Researcher: The target is a helix-turn-helix domain protein from Nostocales: MLKRPLVVKQPEIGGLIREFCLLTGLTQEQFGAYLGVTYGTINRWENGRSKSSPMAMDKIEQKLGEWGEQGKILLRKYLVK

The starting nanobody, numbered sequentially along its chain, is: QVQLQESGGGLVQAGGSLRLSCAASGRTSSVNSMGWFRQAPGKEREFVAAINLSDGTANYADSVKGRFTISRDNAKNTVYLQMNSLKPEDTAVYYCAAIELPSPTSLKPYWGQGTQVTVSS

Predicted complex (target, then binder):
């Protein structure tokens, strides 16, 4: 069974990132460090000014996977079937 | 390396209040945030509240805003969840979570064992 990539429109990727950051309790700068991106990249994603790349989406999915069921719940909310 | 112990759960009537505590022990100097999640029978675990331990910024789920307050005591490595105006739908096991911020290569949550909160009608 092929794994479907996380396909999220720009407004929805911003929502995903914002919610993930909120549940971690980290600042946006700390959260960017967690994802391996700059604060500016986080801000641009949240504001819909940049599309996430497939590699960035893979990393986000990987980090959500570290959260077990909480990560799965958040992914399902934004996953396009 | 980080252990979490929740306390303060119990049985309370609707409209009542409870205060949960979560004490962190072990290698706590690297813990950057702590929070609360809850799981009712037959439901998925859901976010309740989180607090950043460096700047005190708190985040809440919409369902608890205005009723629950998360706070911290950094000297004791403890966070509290003050739960007011409790409703039967707040009945759940409440789990404490803690997040270290080491290098960007590894950041996974630590979980406590949970404390039961039961709100009777």
């Amino acid at each position: 069974m092929l794994k479907r990539p996380l396909v999220v429109k720009q407004p929805e990727i911003g929502g995903l990132i914002r919610e993930f950051c909120l549940l971690t309790g980290l600042t946006q700068e700390q959260f960017g460090a967690y994802l391996g991106v700059t604060y500016g990249t986080i801000n641009r994603w949240e504001n819909g000014r940049s599309k996430s790349s497939p590699m960035a989406m893979d990393k986000i999915e990987q980090k959500l996977g570290e959260w077990g069921e909480q990560g799965k719940i958040l992914l399902r909310k934004y996953l396009v079937k | 390396q980080v252990q979490l112990q929740e306390s303060g759960g119990g049985l309370v009537q609707a409209g009542g209040s409870l205060r949960l505590s979560c004490a962190a022990s072990g290698r706590t100097s690297s813990v950057n945030s702590m929070g609360w999640f809850r799981q009712a029978p037959g439901k998925e675990r859901e976010f309740v509240a989180a607090i950043n331990l460096s700047d005190g910024t708190a985040n809440y789920a919409d369902s608890v805003k205005g009723r629950f307050t998360i706070s911290r005591d950094n000297a004791k490595n403890t966070v509290y969840l003050q739960m007011n105006s409790l409703k039967p739908e707040d009945t759940a096991v409440y789990y404490c979570a803690a997040i270290e911020l080491p290098s960007p290569t590894s950041l996974k949550p630590y979980w406590g064992q949970g404390t039961q909160v039961t709100v009777s009608s």

Modeller: Every structure and outcome here is a prediction, with no binding measurements behind it.

Researcher: What happens with S33Y, L101D and T105S in the binder?

Modeller: The variant ranks far worse, with no reliable pose. In the parent, Ser33 in CDR1 hydrogen-bonds to the target's Thr24 backbone and lies against Gly25. In CDR3, Leu101 rests on target Gln30 and Thr105 grazes Lys63. Tyrosine may crowd the backbone, but the three effects can't be separated.

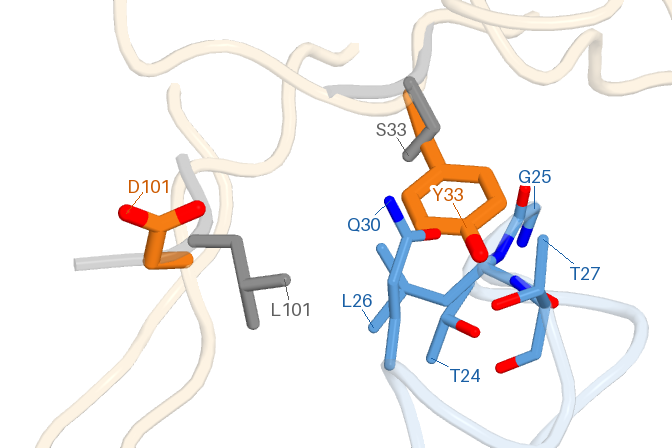
S33Y and L101D overlaid on the parent's pose near target Thr24, Gly25 and Gln30, with old side chains gray, new ones orange and target residues blue. In every panel, a dashed line is a polar contact in that particular model; the text counts only contacts that most of the models share.

Researcher: And I51K, N59F and P104N?

Modeller: That ranks worse, and its placement is uncertain. The binder's Ile51 and Pro104 only brush the target, whereas Asn59 in CDR2 hydrogen-bonds to the backbone of target Leu22. Phenylalanine's side chain can't make that bond, which may contribute.

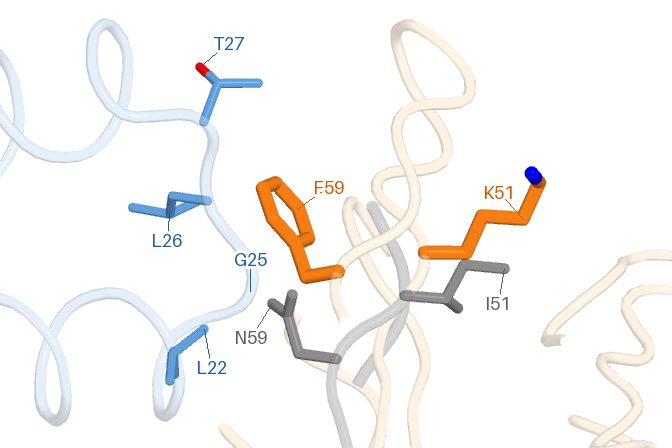
N59F and I51K near target Leu22, Gly25 and Leu26.

Researcher: How about N52T, S54E and P109Q?

Modeller: They rank far worse, leaving no dependable pose. The parent's Asn52 in CDR2 hydrogen-bonds to target Gln30 and the Gly25 backbone, Ser54 skims Gln30, and Pro109 in CDR3 leans on target Trp67. Both patches change, so the cause is unclear.

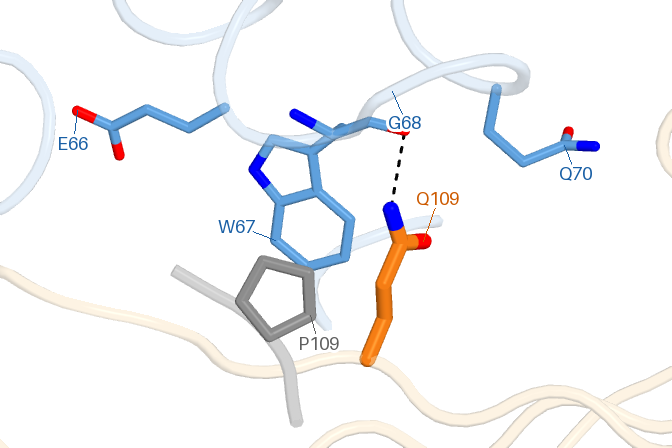
P109Q near target Glu66, Trp67 and Gln70.

Researcher: What does N52Y do alone?

Modeller: It ranks far worse, and no convincing pose emerges. Asparagine's compact amide can both donate and accept hydrogen bonds. A long aromatic side chain probably can't reproduce its bridge between the target's Gly25 and Gln30.

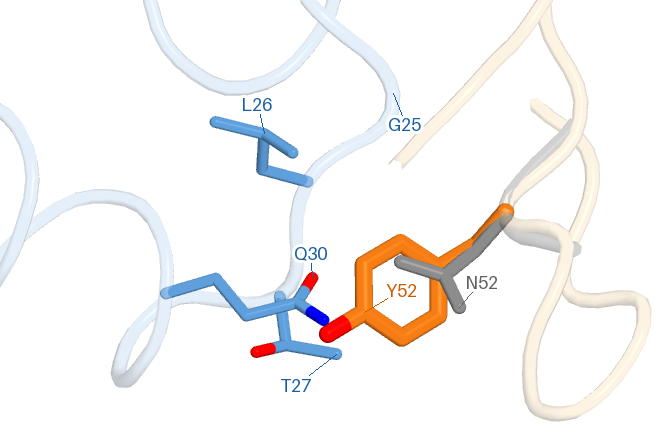
N52Y overlaid on the parent's pose beside target Gly25 and Gln30.

Researcher: What about S33A with L101K?

Modeller: The pair ranks far worse, without a trustworthy pose. Alanine removes the hydroxyl with which Ser33 can bond to the target's Thr24 backbone, and lysine brings charge to where leucine meets target Gln30. Either could matter.

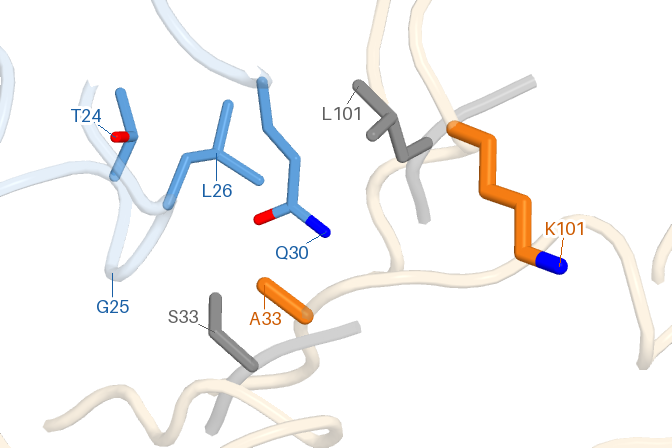
S33A and L101K near target Thr24, Gly25 and Gln30.

Researcher: How does P104T fare?

Modeller: It ranks about the same, so the parent stays. This CDR3 proline only grazes the target's Ala33 and Tyr34, and threonine makes no lasting contact. The position seems to contribute little.

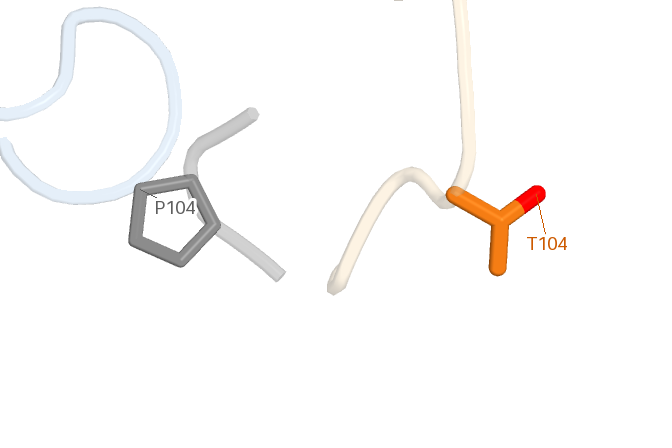
P104T, with the parent laid onto the variant's pose and no target residue close enough to draw.

Researcher: And I99F?

Modeller: It ranks far worse, with no settled pose. The parent's Ile99 in CDR3 nestles against the target's Thr24 and Trp67. Phenylalanine is also hydrophobic, so the likely problem is the size and shape of its ring.

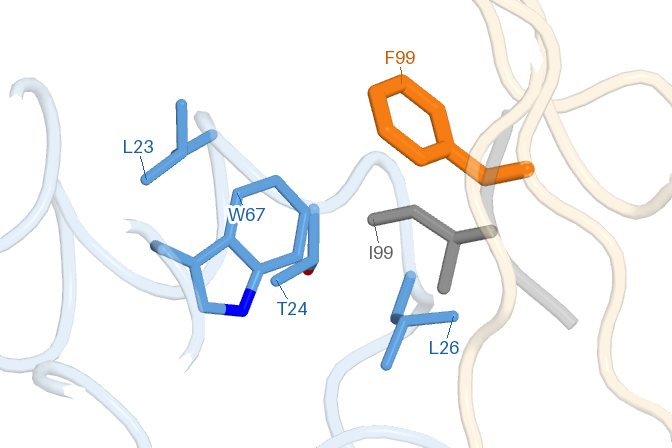
I99F near target Leu23, Thr24 and Trp67.

Researcher: What comes of V31I, N32H and L53W?

Modeller: The variant ranks far worse and can't be placed reliably. Of the three binder residues, only Asn32 in CDR1 has a steady contact, a hydrogen bond to target Gln30. All three side chains grow, and none can be singled out.

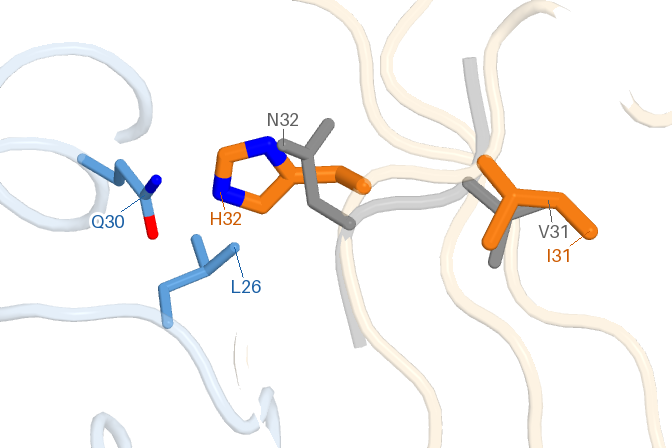
N32H and V31I near target Leu26 and Gln30.

Researcher: Suppose N32H comes with N52T?

Modeller: That ranks far worse, again without a clear pose. Both binder asparagines hydrogen-bond to target Gln30, so replacing them together may undo that polar patch.

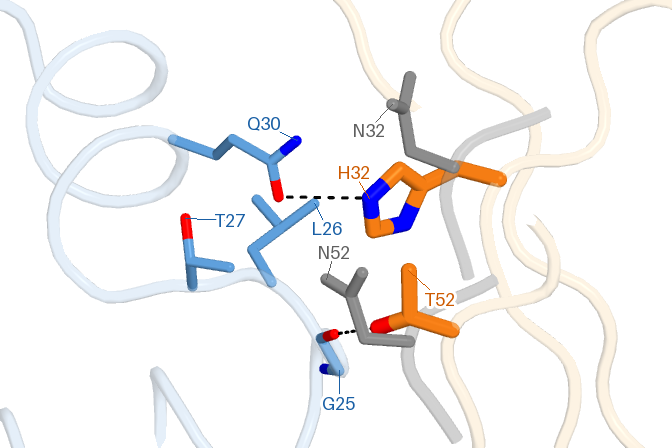
N52T and N32H near target Gly25, Leu26 and Gln30.

Researcher: What about I51Q and P109D?

Modeller: This variant ranks better and becomes the parent. Gln51 brushes target Gly25 as isoleucine did, and Asp109 keeps proline's contact with target Trp67. Elsewhere, the binder's Asn32 gains contact with Leu26, and its Leu101 moves from Gln30 to Tyr34. Framework Phe37 leaves target Leu23, while framework Glu44 is no longer near the like charge of target Glu69. These shifts may help, but neither edit can take the credit alone.

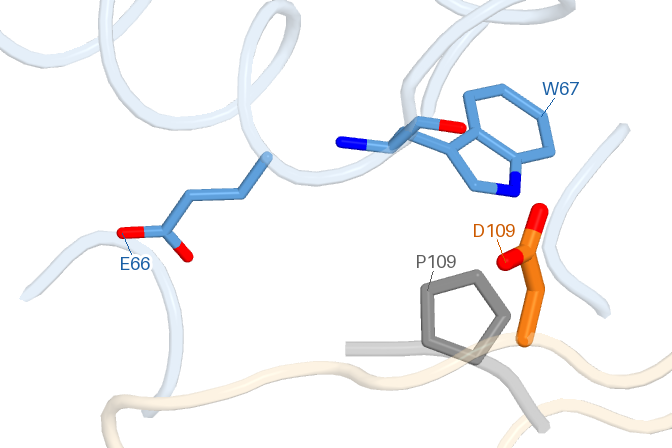
P109D beside target Glu66 and Trp67.

Researcher: On that parent, how do N32H and N52Q fare?

Modeller: They rank far worse, and the pose becomes unreliable. The edits alter both Asn32, which rests on target Leu26, and Asn52, which still bonds to target Gly25 and Gln30.

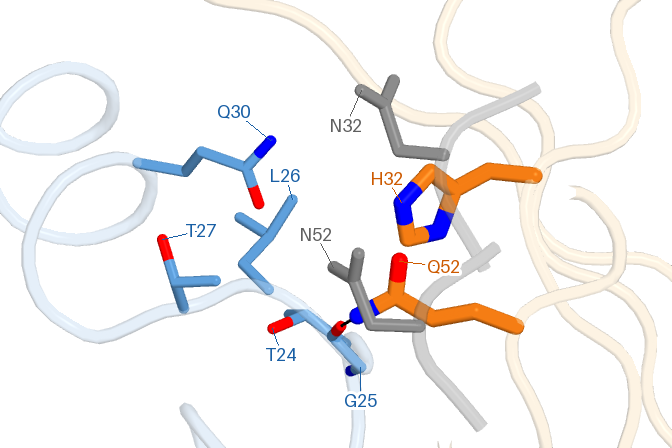
N52Q and N32H near target Gly25, Leu26 and Gln30.

Researcher: And N52Q by itself?

Modeller: It also ranks far worse with no credible pose, so histidine isn't needed to explain the previous drop. Glutamine keeps the amide but adds a carbon, suggesting that the bonds to target Gly25 and Gln30 depend on precise reach.

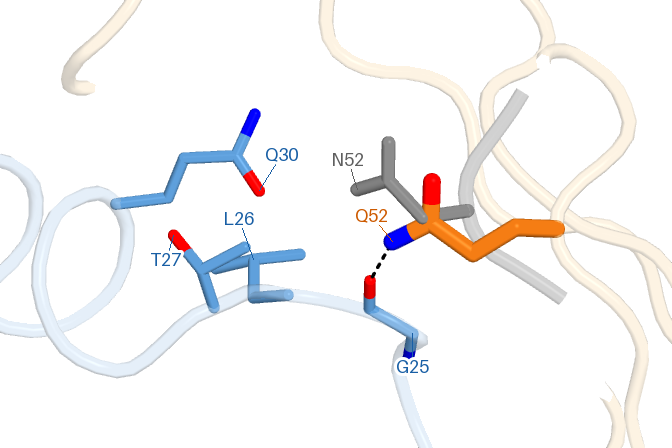
N52Q beside target Gly25 and Gln30.

Researcher: What happens with N32H, P102I and D109P?

Modeller: The combination ranks better, and all three carry forward. His32 stays against target Leu26 and adds a hydrogen bond to the Thr24 backbone, while the binder's Ser33 loses its own. Position 102 in CDR3 makes no steady contact before or after, and the restored Pro109 still meets target Trp67.

In the framework, Phe37 regains target Leu23, Arg45 gains Gln70, and Phe47 shifts from Leu23 to Leu22. The binder's Asn59 loses its bond to Leu22. Histidine is a plausible contributor, though it isn't isolated, and this is its first appearance with both Leu53 and Asn52 intact.

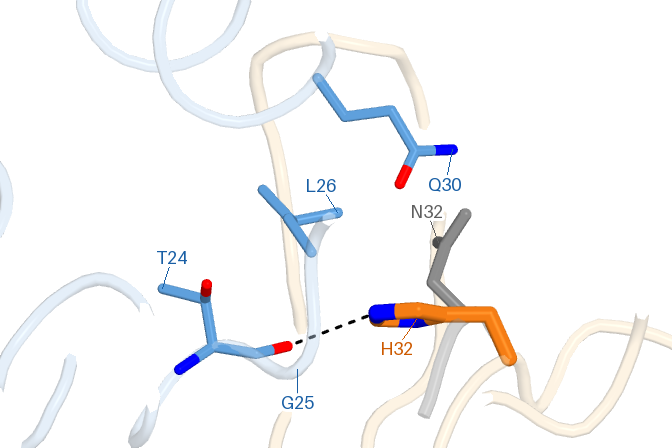
N32H near target Thr24, Gly25 and Leu26.

Researcher: How does I99R do?

Modeller: It ranks far worse. Arginine keeps contact with target Trp67 and bonds to the Leu23 backbone, but gives up isoleucine's contact with Thr24. The binder's Phe37 also loses Gln70. The new bond apparently can't make up for a compact hydrophobic fit.

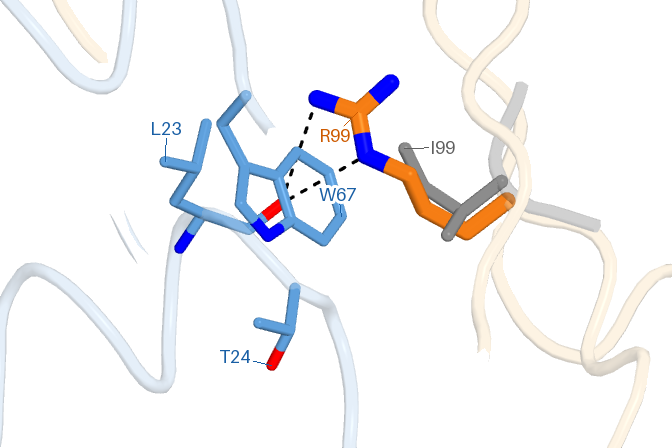
I99R near target Leu23, Thr24 and Trp67.

Researcher: And S33G, L101M and L107M?

Modeller: Together they rank far worse, with no dependable pose. The parent's Ser33 lies against target Gly25, its Leu101 now just grazes Leu26, and its Leu107 in CDR3 fits among Thr24, Leu26, Tyr34 and Trp67. Glycine and methionine both add flexibility, which might loosen that fit, but the cause is unresolved.

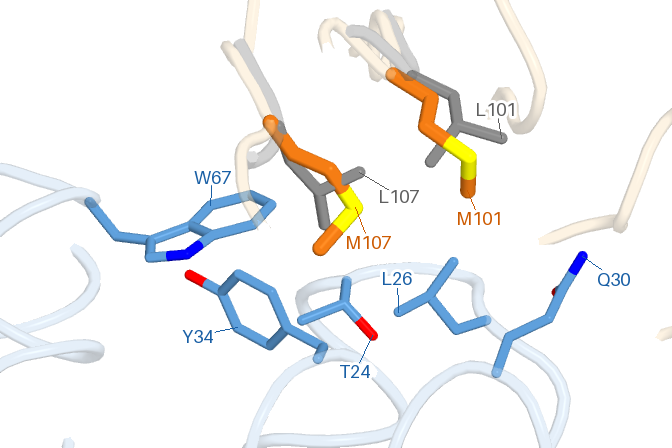
L107M and L101M near target Thr24, Leu26, Tyr34 and Trp67.

Researcher: What does L107A do?

Modeller: The edit ranks worse. Alanine retains target Trp67 but no longer reaches Thr24, Leu26 or Tyr34, and the binder's Phe37 loses Gln70. Binder residues Leu101 and Thr105 settle against Leu26 and Tyr34 respectively, yet seemingly can't replace leucine's bulk in this largely hydrophobic patch.

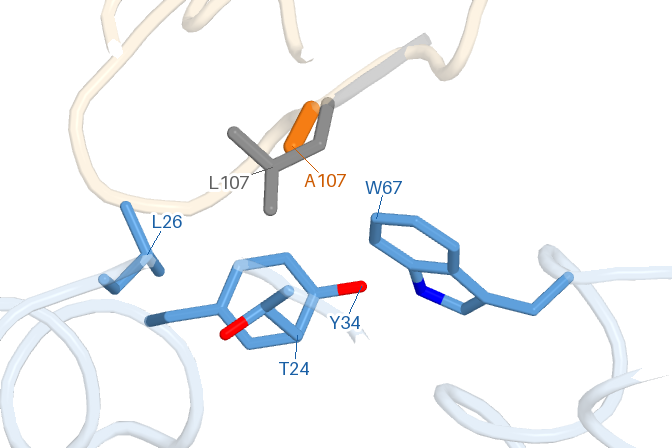
L107A near target Thr24, Leu26, Tyr34 and Trp67.

Researcher: How about L101Y?

Modeller: It ranks better and is kept. Where leucine only brushes target Leu26, tyrosine rests against it, and the broad ring probably covers that hydrophobic side chain more fully. The binder's His32 also gains contact with Gly25, and its Arg45 forms a hydrogen bond to Gln70.

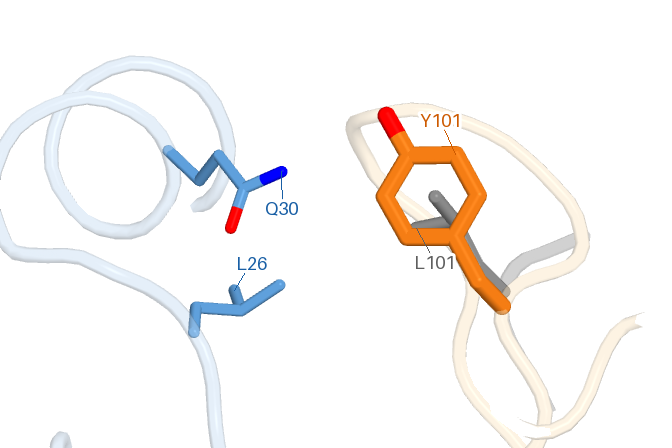
L101Y beside target Leu26 and Gln30.

Researcher: What about I99L, L107V and P109Y?

Modeller: That variant ranks far worse and has no reliable pose. All three binder positions meet target Trp67 in the parent. The replacements remain largely hydrophobic, so shape probably matters here, though no one edit can be blamed.

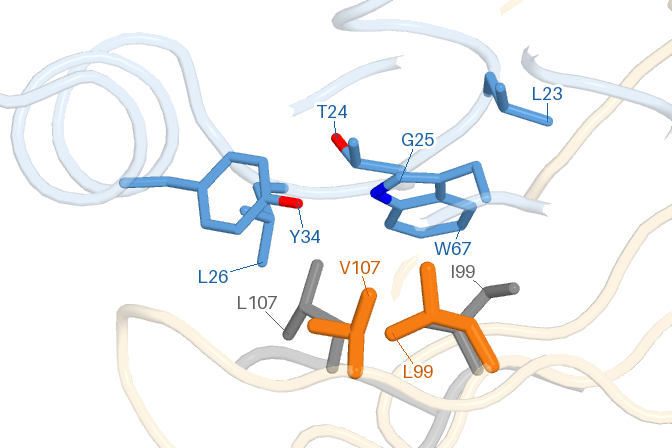
L107V and I99L near target Thr24, Leu26, Tyr34 and Trp67.

Researcher: And N52L with Y101R?

Modeller: The pair ranks worse, so the parent stands. By now Asn52 only skims target Gly25, and leucine skims Gly25 and Thr27. Arg101 keeps target Leu26 and adds Gln30, while the binder's His32 gains a bond to the Gly25 backbone. These contacts don't explain the drop.

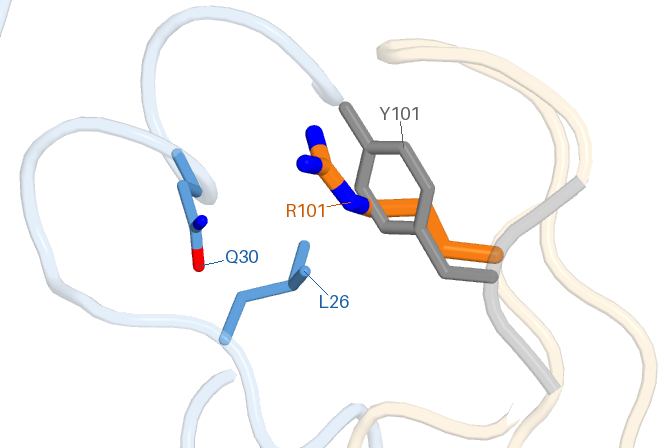
Y101R beside target Leu26 and Gln30.

Researcher: Which design comes out best?

Modeller: The one carrying N32H, I51Q, L101Y and P102I ranks far better than the start, with a moderately confident predicted interface: QVQLQESGGGLVQAGGSLRLSCAASGRTSSVHSMGWFRQAPGKEREFVAAQNLSDGTANYADSVKGRFTISRDNAKNTVYLQMNSLKPEDTAVYYCAAIEYISPTSLKPYWGQGTQVTVSS

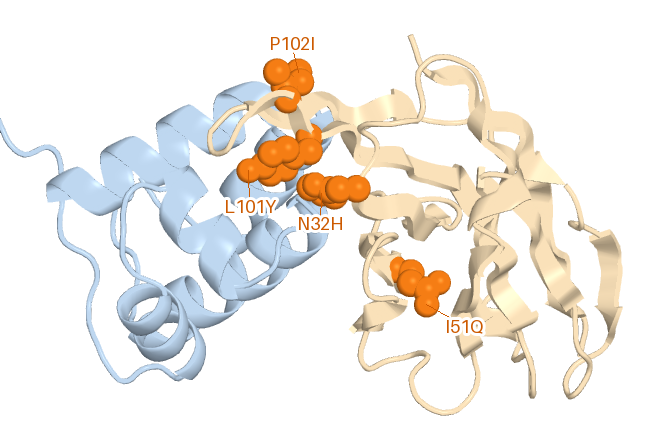
The final complex, with the target pale blue, the binder pale orange and side chains that differ from the start as orange spheres.

Researcher: What does this target want from a binder?

Modeller: The predictions favor closely fitted hydrophobic side chains around the target's Thr24, Leu26, Tyr34 and Trp67. In the binder, that means isoleucine at 99, leucine at 107 and tyrosine at 101, with proline at 109, where aspartate also appears tolerated. Against the target's Thr24 to Leu26 stretch, they favor histidine at 32 to bond to the backbone, serine at 33 and asparagine at 52, although only 52 has edits on its own.

The binder's unedited framework carries much of the rest: Phe37 and Phe47 meet target Leu23 and Leu22, Arg45 and Trp111 meet Gln70, and Glu44 forms a salt bridge with Arg76 despite again lying near Glu69. Asn59 also touches target Leu22, and the Thr105 backbone bonds to target Lys63.

The predictions argue against a ring or a long charged side chain at 99, cutting 107 down to alanine, and lengthening 52 while it bridges the target's Gly25 and Gln30.